# Mutating a minibinder against a Podarcis C-type lectin domain-containing protein

The target was a C-type lectin domain-containing protein from Podarcis: MGPGASFHLPLLSFLVISFLQATSAGSSCPTGWMFFEKSCYGLFNQVPLKFTEAEKQCQSSGGNGHLASIMNGQEMSVVAAYVKDLYKAGKPVWIGLHSYDLPKSKAWKWTDSSVVSYHNWAPGQPSQASGDELCVELMAGDYLTWKAAPCTGKHPFLCRAPLEKKG

The starting binder was: QLTVISKLAIMEKGDYITFYVPLQDKNGNIYFAFFRFKNGKLIDELFDGDEELSEEDKEIIKEIKKQIEKYLKEKKKQ

The two are predicted to dock like this:
Amino acid sequence: MGPGASFHLPLLSFLVISFLQATSAGSSCPTGWMFFEKSCYGLFNQVPLKFTEAEKQCQSSGGNGHLASIMNGQEMSVVAAYVKDLYKAGKPVWIGLHSYDLPKSKAWKWTDSSVVSYHNWAPGQPSQASGDELCVELMAGDYLTWKAAPCTGKHPFLCRAPLEKKG
Amino acid sequence: QLTVISKLAIMEKGDYITFYVPLQDKNGNIYFAFFRFKNGKLIDELFDGDEELSEEDKEIIKEIKKQIEKYLKEKKKQ
């Protein structure tokens, strides 16, 4: 065991223990939903829906639910793991990002009004089309990369709701 | 070598609980592992990566499992 390896093991143990103690509140998410930080994530893969219908379904799930926003790479990785674990059929999954037109370009907006500050577009994405509204899907396979697609497509979808304070 | 890059995520369903562990290697490549437990016992696991794990990385994964098992054993006592 070299000196560098020794330093890594103690630091790793501290991080894992700290994370586990912080996640004790995860029991507040609905069954089958993933708890991560202060949010619950639910995959709906039984009935594929168009983007707007999927957003309505997320909102009807309670707790200020929306199609999921993704703010950073760490969140992206746990979301991908969750989807890949639960969804073996391997089709694209709606997330809450969608386009609207500006005079010279398309712009992007999360349905939950989160600031658009992170993206993980697949190579060649998003499309340069300025016509119809585009919506964003996690690509099948690794569920890490994003593709813009027509919002009328029917896909499974991922909801995110903030965790309510535990009473 | 692999590092844990965020807090763990948890999913509970029925009698089991799953931990999702995001990992990154020295080159910045992202991997994940999950560990699924039923009644405090590991019943399923996965590392989603293409490369053969180094002995150092195997030890890191083993330590992560060990800490999760300890946490679950302590929660069960309550």

Every structure and binding effect described here was predicted by computer, not measured.

Design 1. Applied to the starting binder, the initial lead, A9I+F19N+E63L was predicted to strongly disfavor binding. I9 still lay against target M34, F36 and V78, but polar N19 lost the phenylalanine's contact with target L20, and L63 could not hydrogen-bond to target S13 as the glutamate had. The binder also shifted, obscuring which mutation mattered most.

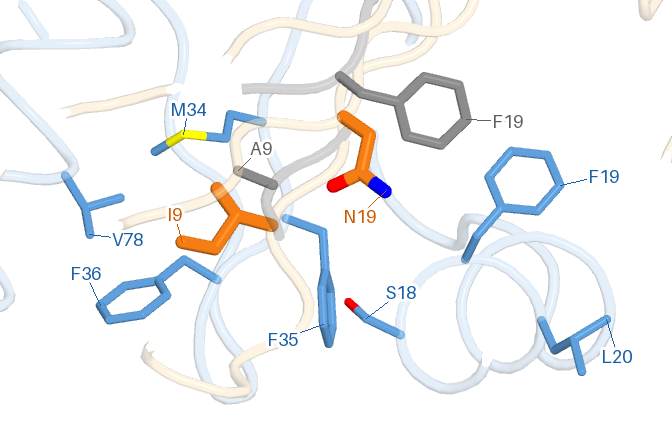
A9I and F19N near target F19, L20, M34, F36 and V78, with old side chains gray, new ones orange and target residues blue. Dashes in these pictures mark polar contacts in a single prediction; a bond that most other predictions lack is treated as absent in the text.

Design 2. Introducing E12Q+P22S+Y71F left predicted binding about the same. Strand residue Q12 kept its hydrogen bond to target G32, a backbone interaction that needs no particular side chain. S22 traded packing on target V78 for a hydrogen bond to S77, while F71 settled against target F19 and T23. Gains and losses may have balanced in the shifted pose, and the lead was unchanged.

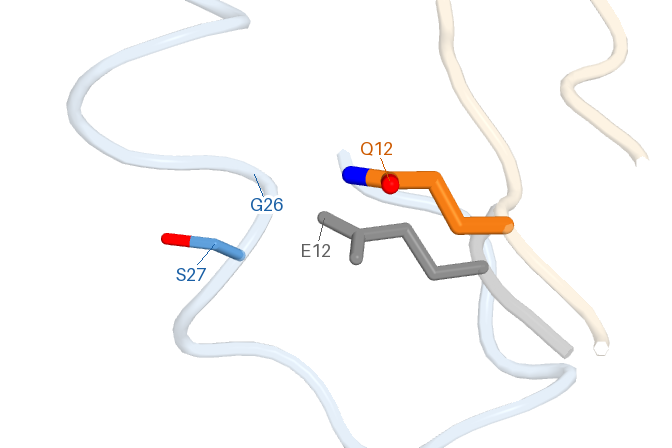
E12Q beside target G26 and S27.

Design 3. The K7L+I30V+F34Y variant's predicted affinity stayed roughly level with the current lead, which was retained. Loop residue 7 lost only marginal contacts, V30 rested on target S77, and Y34 preserved the aromatic contact with target D85. As the pose shifted, binder F19 left target L20 and binder E63 left target S13, suggesting that neither contact was essential.

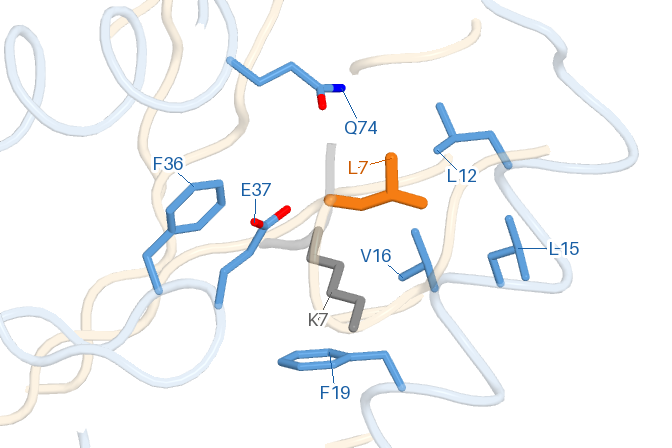
K7L with target F19, F36, E37 and Q74.

Design 4. With S6L+K7Y+Y20V present, the binder's predicted hold loosened sharply, and no reliable complex emerged. In the lead, strand residue Y20 lay against target M34, A81, Y82 and D85 and hydrogen-bonded to D85. Valine has neither that reach nor a hydroxyl, making it a plausible cause, although the loop mutations may have contributed.

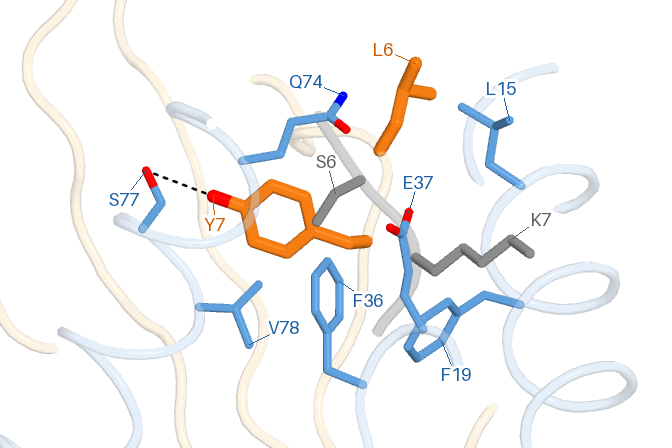
K7Y and S6L near target F19, F36, E37 and Q74.

Design 5. When the binder took on A9Y+M11V+E63Q, the result was a large predicted loss of binding, with no dependable pose. A9 had nestled against target M34, F36 and V78, and M11 had stretched along target G32, W33 and M34. Tyrosine may have been too bulky for the first site and valine too short for the second.

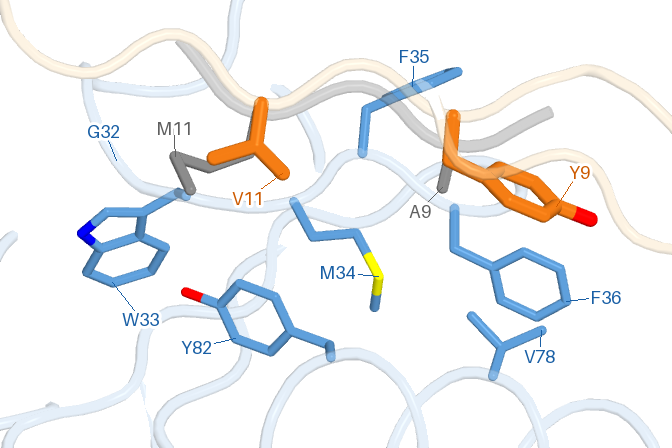
M11V and A9Y with target G32, W33, M34, F36 and V78.

Design 6. Next came S6M+L8R+E59F, which lowered predicted affinity relative to the current lead. M6 gave up the serine's contact with target Q74, and R8 lay on target F19 and T23 instead of F19 and L20, placing a charge on a largely hydrophobic surface. Helix residue F59 reached target L9 and binder K7 formed a salt bridge with target E37, apparently without compensating.

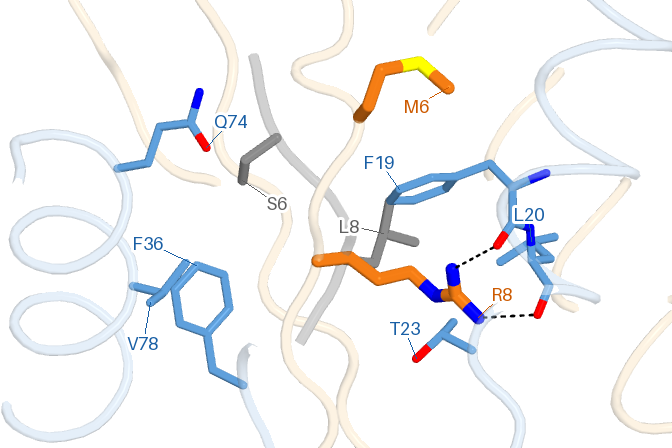
L8R and S6M near target F19, L20, T23 and Q74.

Design 7. Applied to the current lead, E56Y+I61F+Y71F favored binding in the prediction, and this design became the lead. All the mutations lay in the binder's helix. Y71 had only grazed target L20 and S24, whereas the less polar F71 packed against L20. Y56 and F61 made no lasting target contact, but indirect effects remained possible, especially since Y71F had brought no net gain in design 2.

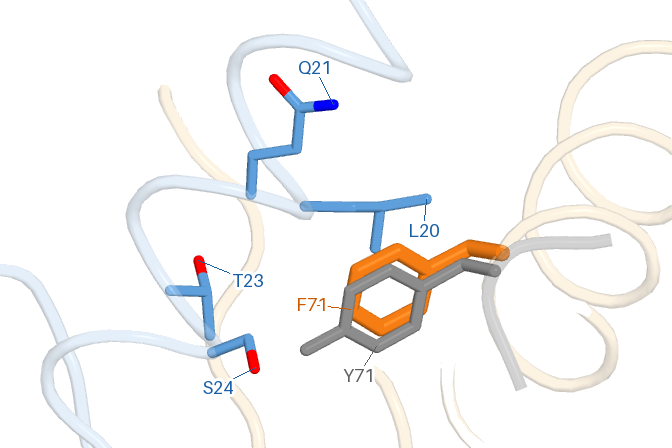
Y71F beside target L20, Q21, T23 and S24.

Design 8. Introducing L8A+Y31R+F32Y raised predicted binding, and these mutations were also carried forward. Strand residue Y32 kept the ring's contacts with target A80, A81, K84 and L144 and added a hydrogen bond to the backbone of D142, an attractive though unisolated explanation. R31 preserved a backbone hydrogen bond to target S77. Small A8 sat against target F19, which leucine had only brushed in the previous lead.

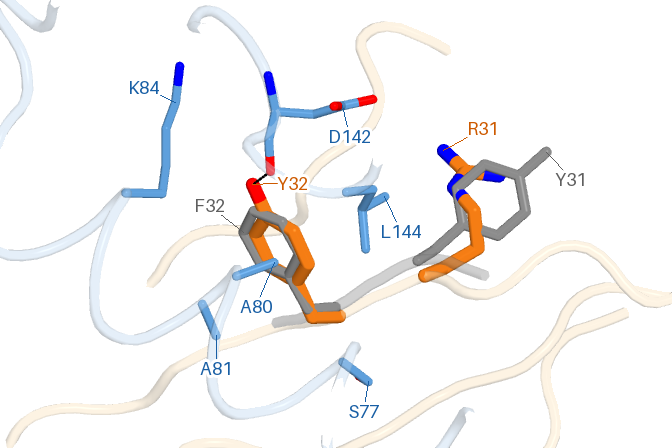
F32Y and Y31R with target S77, A80, A81, K84, D142 and L144.

Design 9. The predicted affinity of the E59Y+I64V+Q67L variant sank below the current lead. Along the binder's helix, Y59 gained a contact with target H8, and V64 touched target L15 as well as F19, but L67 largely lost the glutamine's contact with target V16. With contacts gained elsewhere too, the structure did not clearly explain the decline.

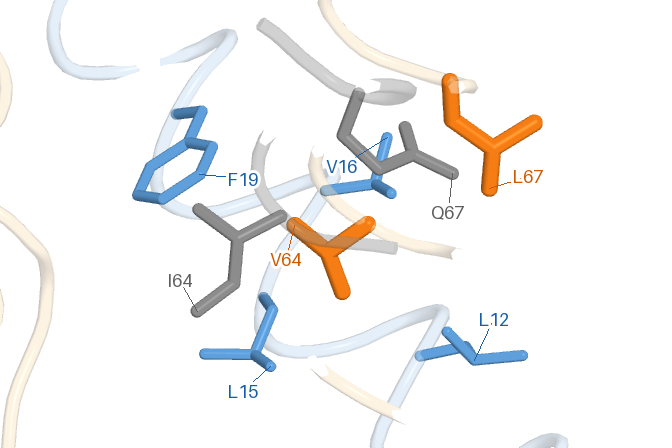
I64V and Q67L near target L12, L15, V16 and F19.

Design 10. With K7I+Q67Y+I68S in place, the modelled hold on the target loosened. Residue 7 moved from target S18 and A22 to I17, F36 and E37, and residue 67 from target V16 to F19. Small, polar S68 lost the isoleucine's packing on target F19, suggesting that this helix position needed a hydrophobic side chain with some reach.

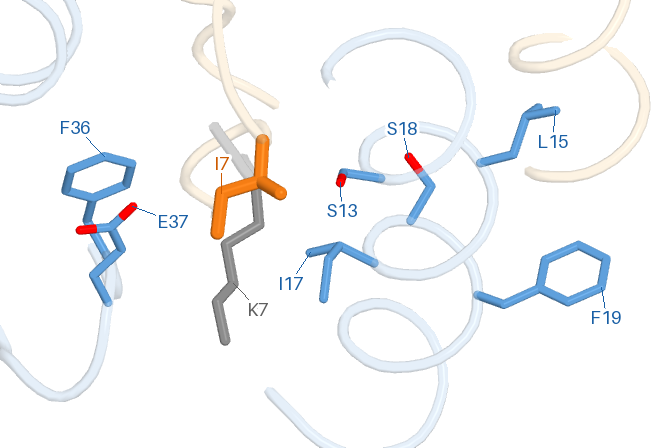
K7I with target I17, S18, F36 and E37.

Design 11. Giving the binder S6Y+K7W+I10F produced a predicted loss of binding. Y6 barely reached target Q74, and W7 left target S18 and A22 for F36, E37 and Q74. F10 kept its contact with target T23 and its backbone hydrogen bond to F35. The strand pairing thus survived, so the bulky rings in the loop may have been the problem.

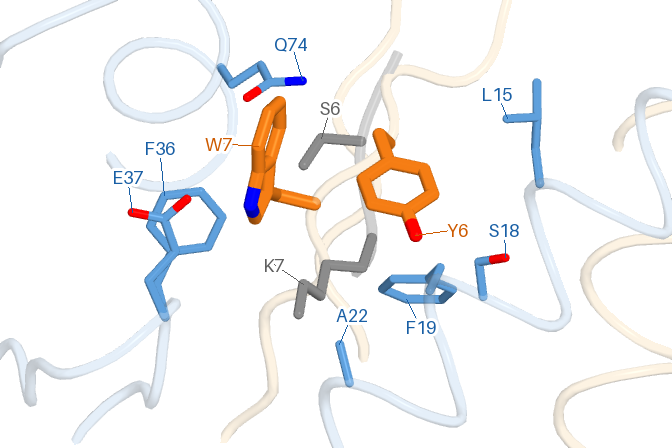
K7W and S6Y near target S18, A22, F36, E37 and Q74.

Design 12. The next combination was Q1L+S6T+I68P, and computed affinity fell far below the current lead. Residue 1 remained without a stable target contact, while T6 only skimmed target Q74. P68 lost the packing on target F19, and neighboring binder Q67 let go of target V16. Proline lacks the backbone NH that a helix uses for hydrogen bonding, so it may have distorted this segment.

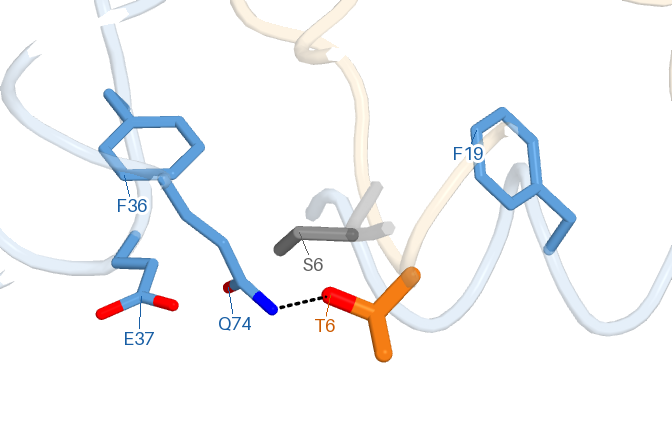
S6T with target F19, F36, E37 and Q74.

Design 13. Applied to the current lead, Y20E+V21S+Y56Q strongly disfavored predicted binding, leaving no trustworthy pose. V21 had made only slight target contacts and Y56 nothing persistent. Y20E, however, removed the ring that lay against target M34, V78, A81 and Y82 and would have put a negative charge near target D85, making it the likeliest cause.

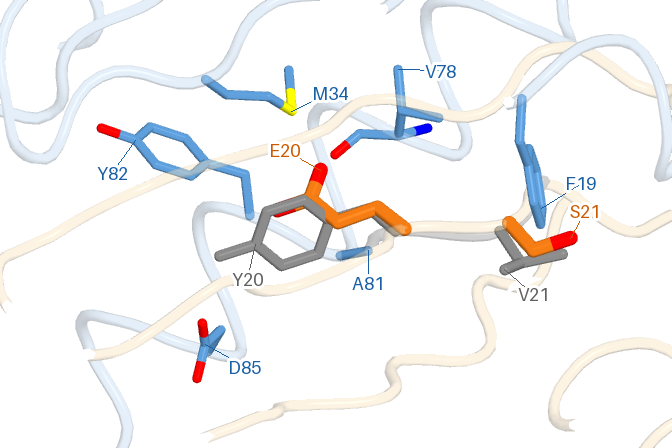
Y20E and V21S, overlaid on the lead's pose, with target M34, V78, A81, Y82 and D85.

Design 14. Introducing I5K+K7E+I68Q lowered predicted binding substantially. K5 retained the loop's contact with target Q74, but E7 left target S18 and A22 and sat near target E37, where like charges would repel. Polar Q68 scarcely met target F19, and binder Q67 again lost target V16. Both the repulsion and the weakened helix packing could have contributed.

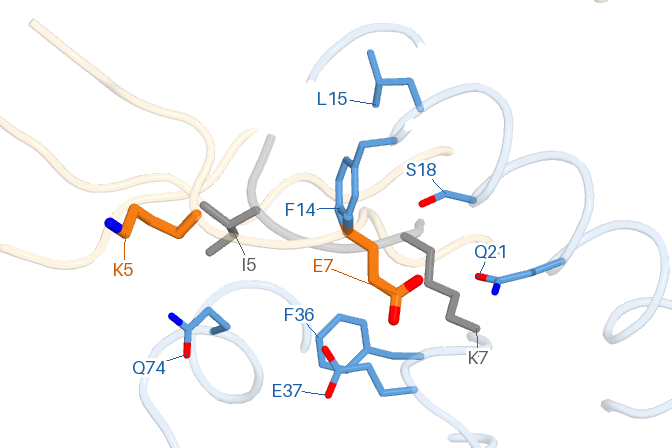
K7E and I5K near target S18, F36, E37 and Q74.

Design 15. The I5L+G14D+E59I variant's computed affinity stayed about level, so the current lead stood. L5 met target Q74 just as isoleucine had, D14 lost only a glancing contact with target T31, and residue 59 still had no regular partner. A conservative swap and changes at the periphery appeared to be tolerated.

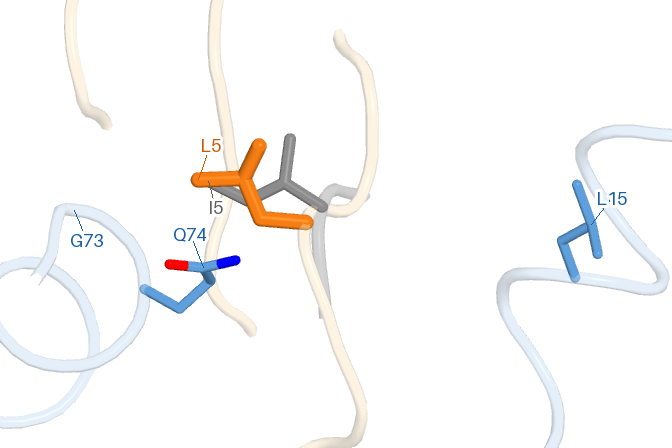
I5L beside target L15, G73 and Q74.

Design 16. With A9Y+I30Q+R31Q present, the predicted hold weakened drastically, and the binder could not be placed with confidence. In the lead, I30 had rested on target G73 and S77, and R31 had bonded to S77 through the backbone. As in design 5, tyrosine may have crowded the site against target M34, F36 and V78, although A9Y was never tested alone.

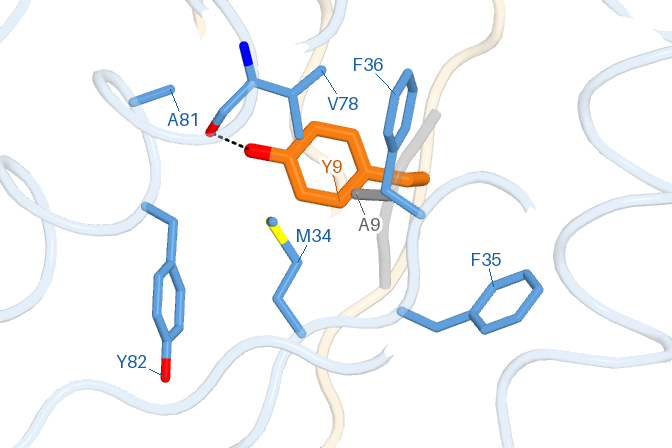
A9Y with target M34, F35, F36 and V78.

Design 17. When the binder took on S6G+Y20A+Y32H, the result was a large predicted loss of binding and no credible pose. Alanine removed the ring and hydroxyl of Y20, while the shorter histidine probably could not reach the target's D142 backbone as Y32 had. Glycine may also have made the loop by target Q74 more flexible.

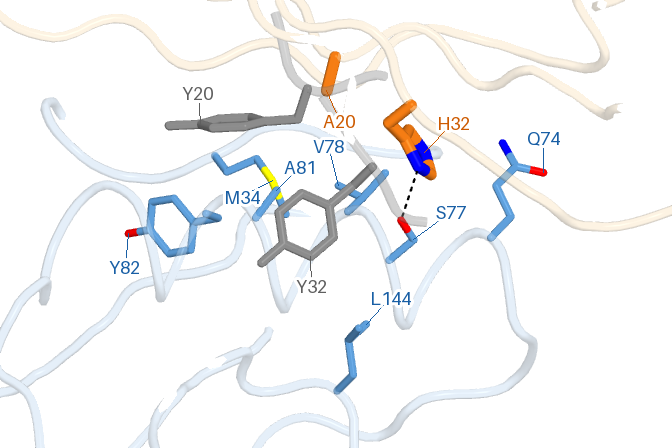
Y32H and Y20A near target M34, V78, A81, Y82 and L144.

Design 8 was the best overall, with a confidently modelled interface and far better predicted binding than the start. It carried L8A+Y31R+F32Y+E56Y+I61F+Y71F: QLTVISKAAIMEKGDYITFYVPLQDKNGNIRYAFFRFKNGKLIDELFDGDEELSEYDKEIFKEIKKQIEKFLKEKKKQ

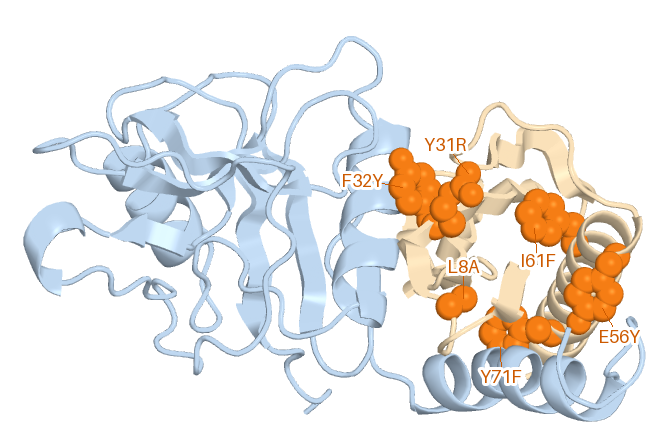
The final complex, with the target pale blue, the binder pale orange and the mutated side chains as orange spheres.

The predictions favored a binder whose strand paired with the target through backbone hydrogen bonds, from I10 to target F35 and from E12 to target G32. Along that strand, they favored a small A9 against target M34, F36 and V78, and a long M11 over target G32 to M34. Tyrosine suited binder positions 20 and 32, where the rings packed around target A81 and hydrogen-bonded to target D85 and the D142 backbone, respectively. Binder F34 and R36 also engaged D85, by packing and a salt bridge. On the binder's helix, hydrophobic I64, I68 and F71 covered target F19 and T23, with Q67 against target V16.

Because mutations always came in groups, the cautions are inferences. The predictions argued against enlarging binder A9, replacing Y20 or S6, putting an acid at position 7 near target E37, and placing a polar residue or proline at position 68.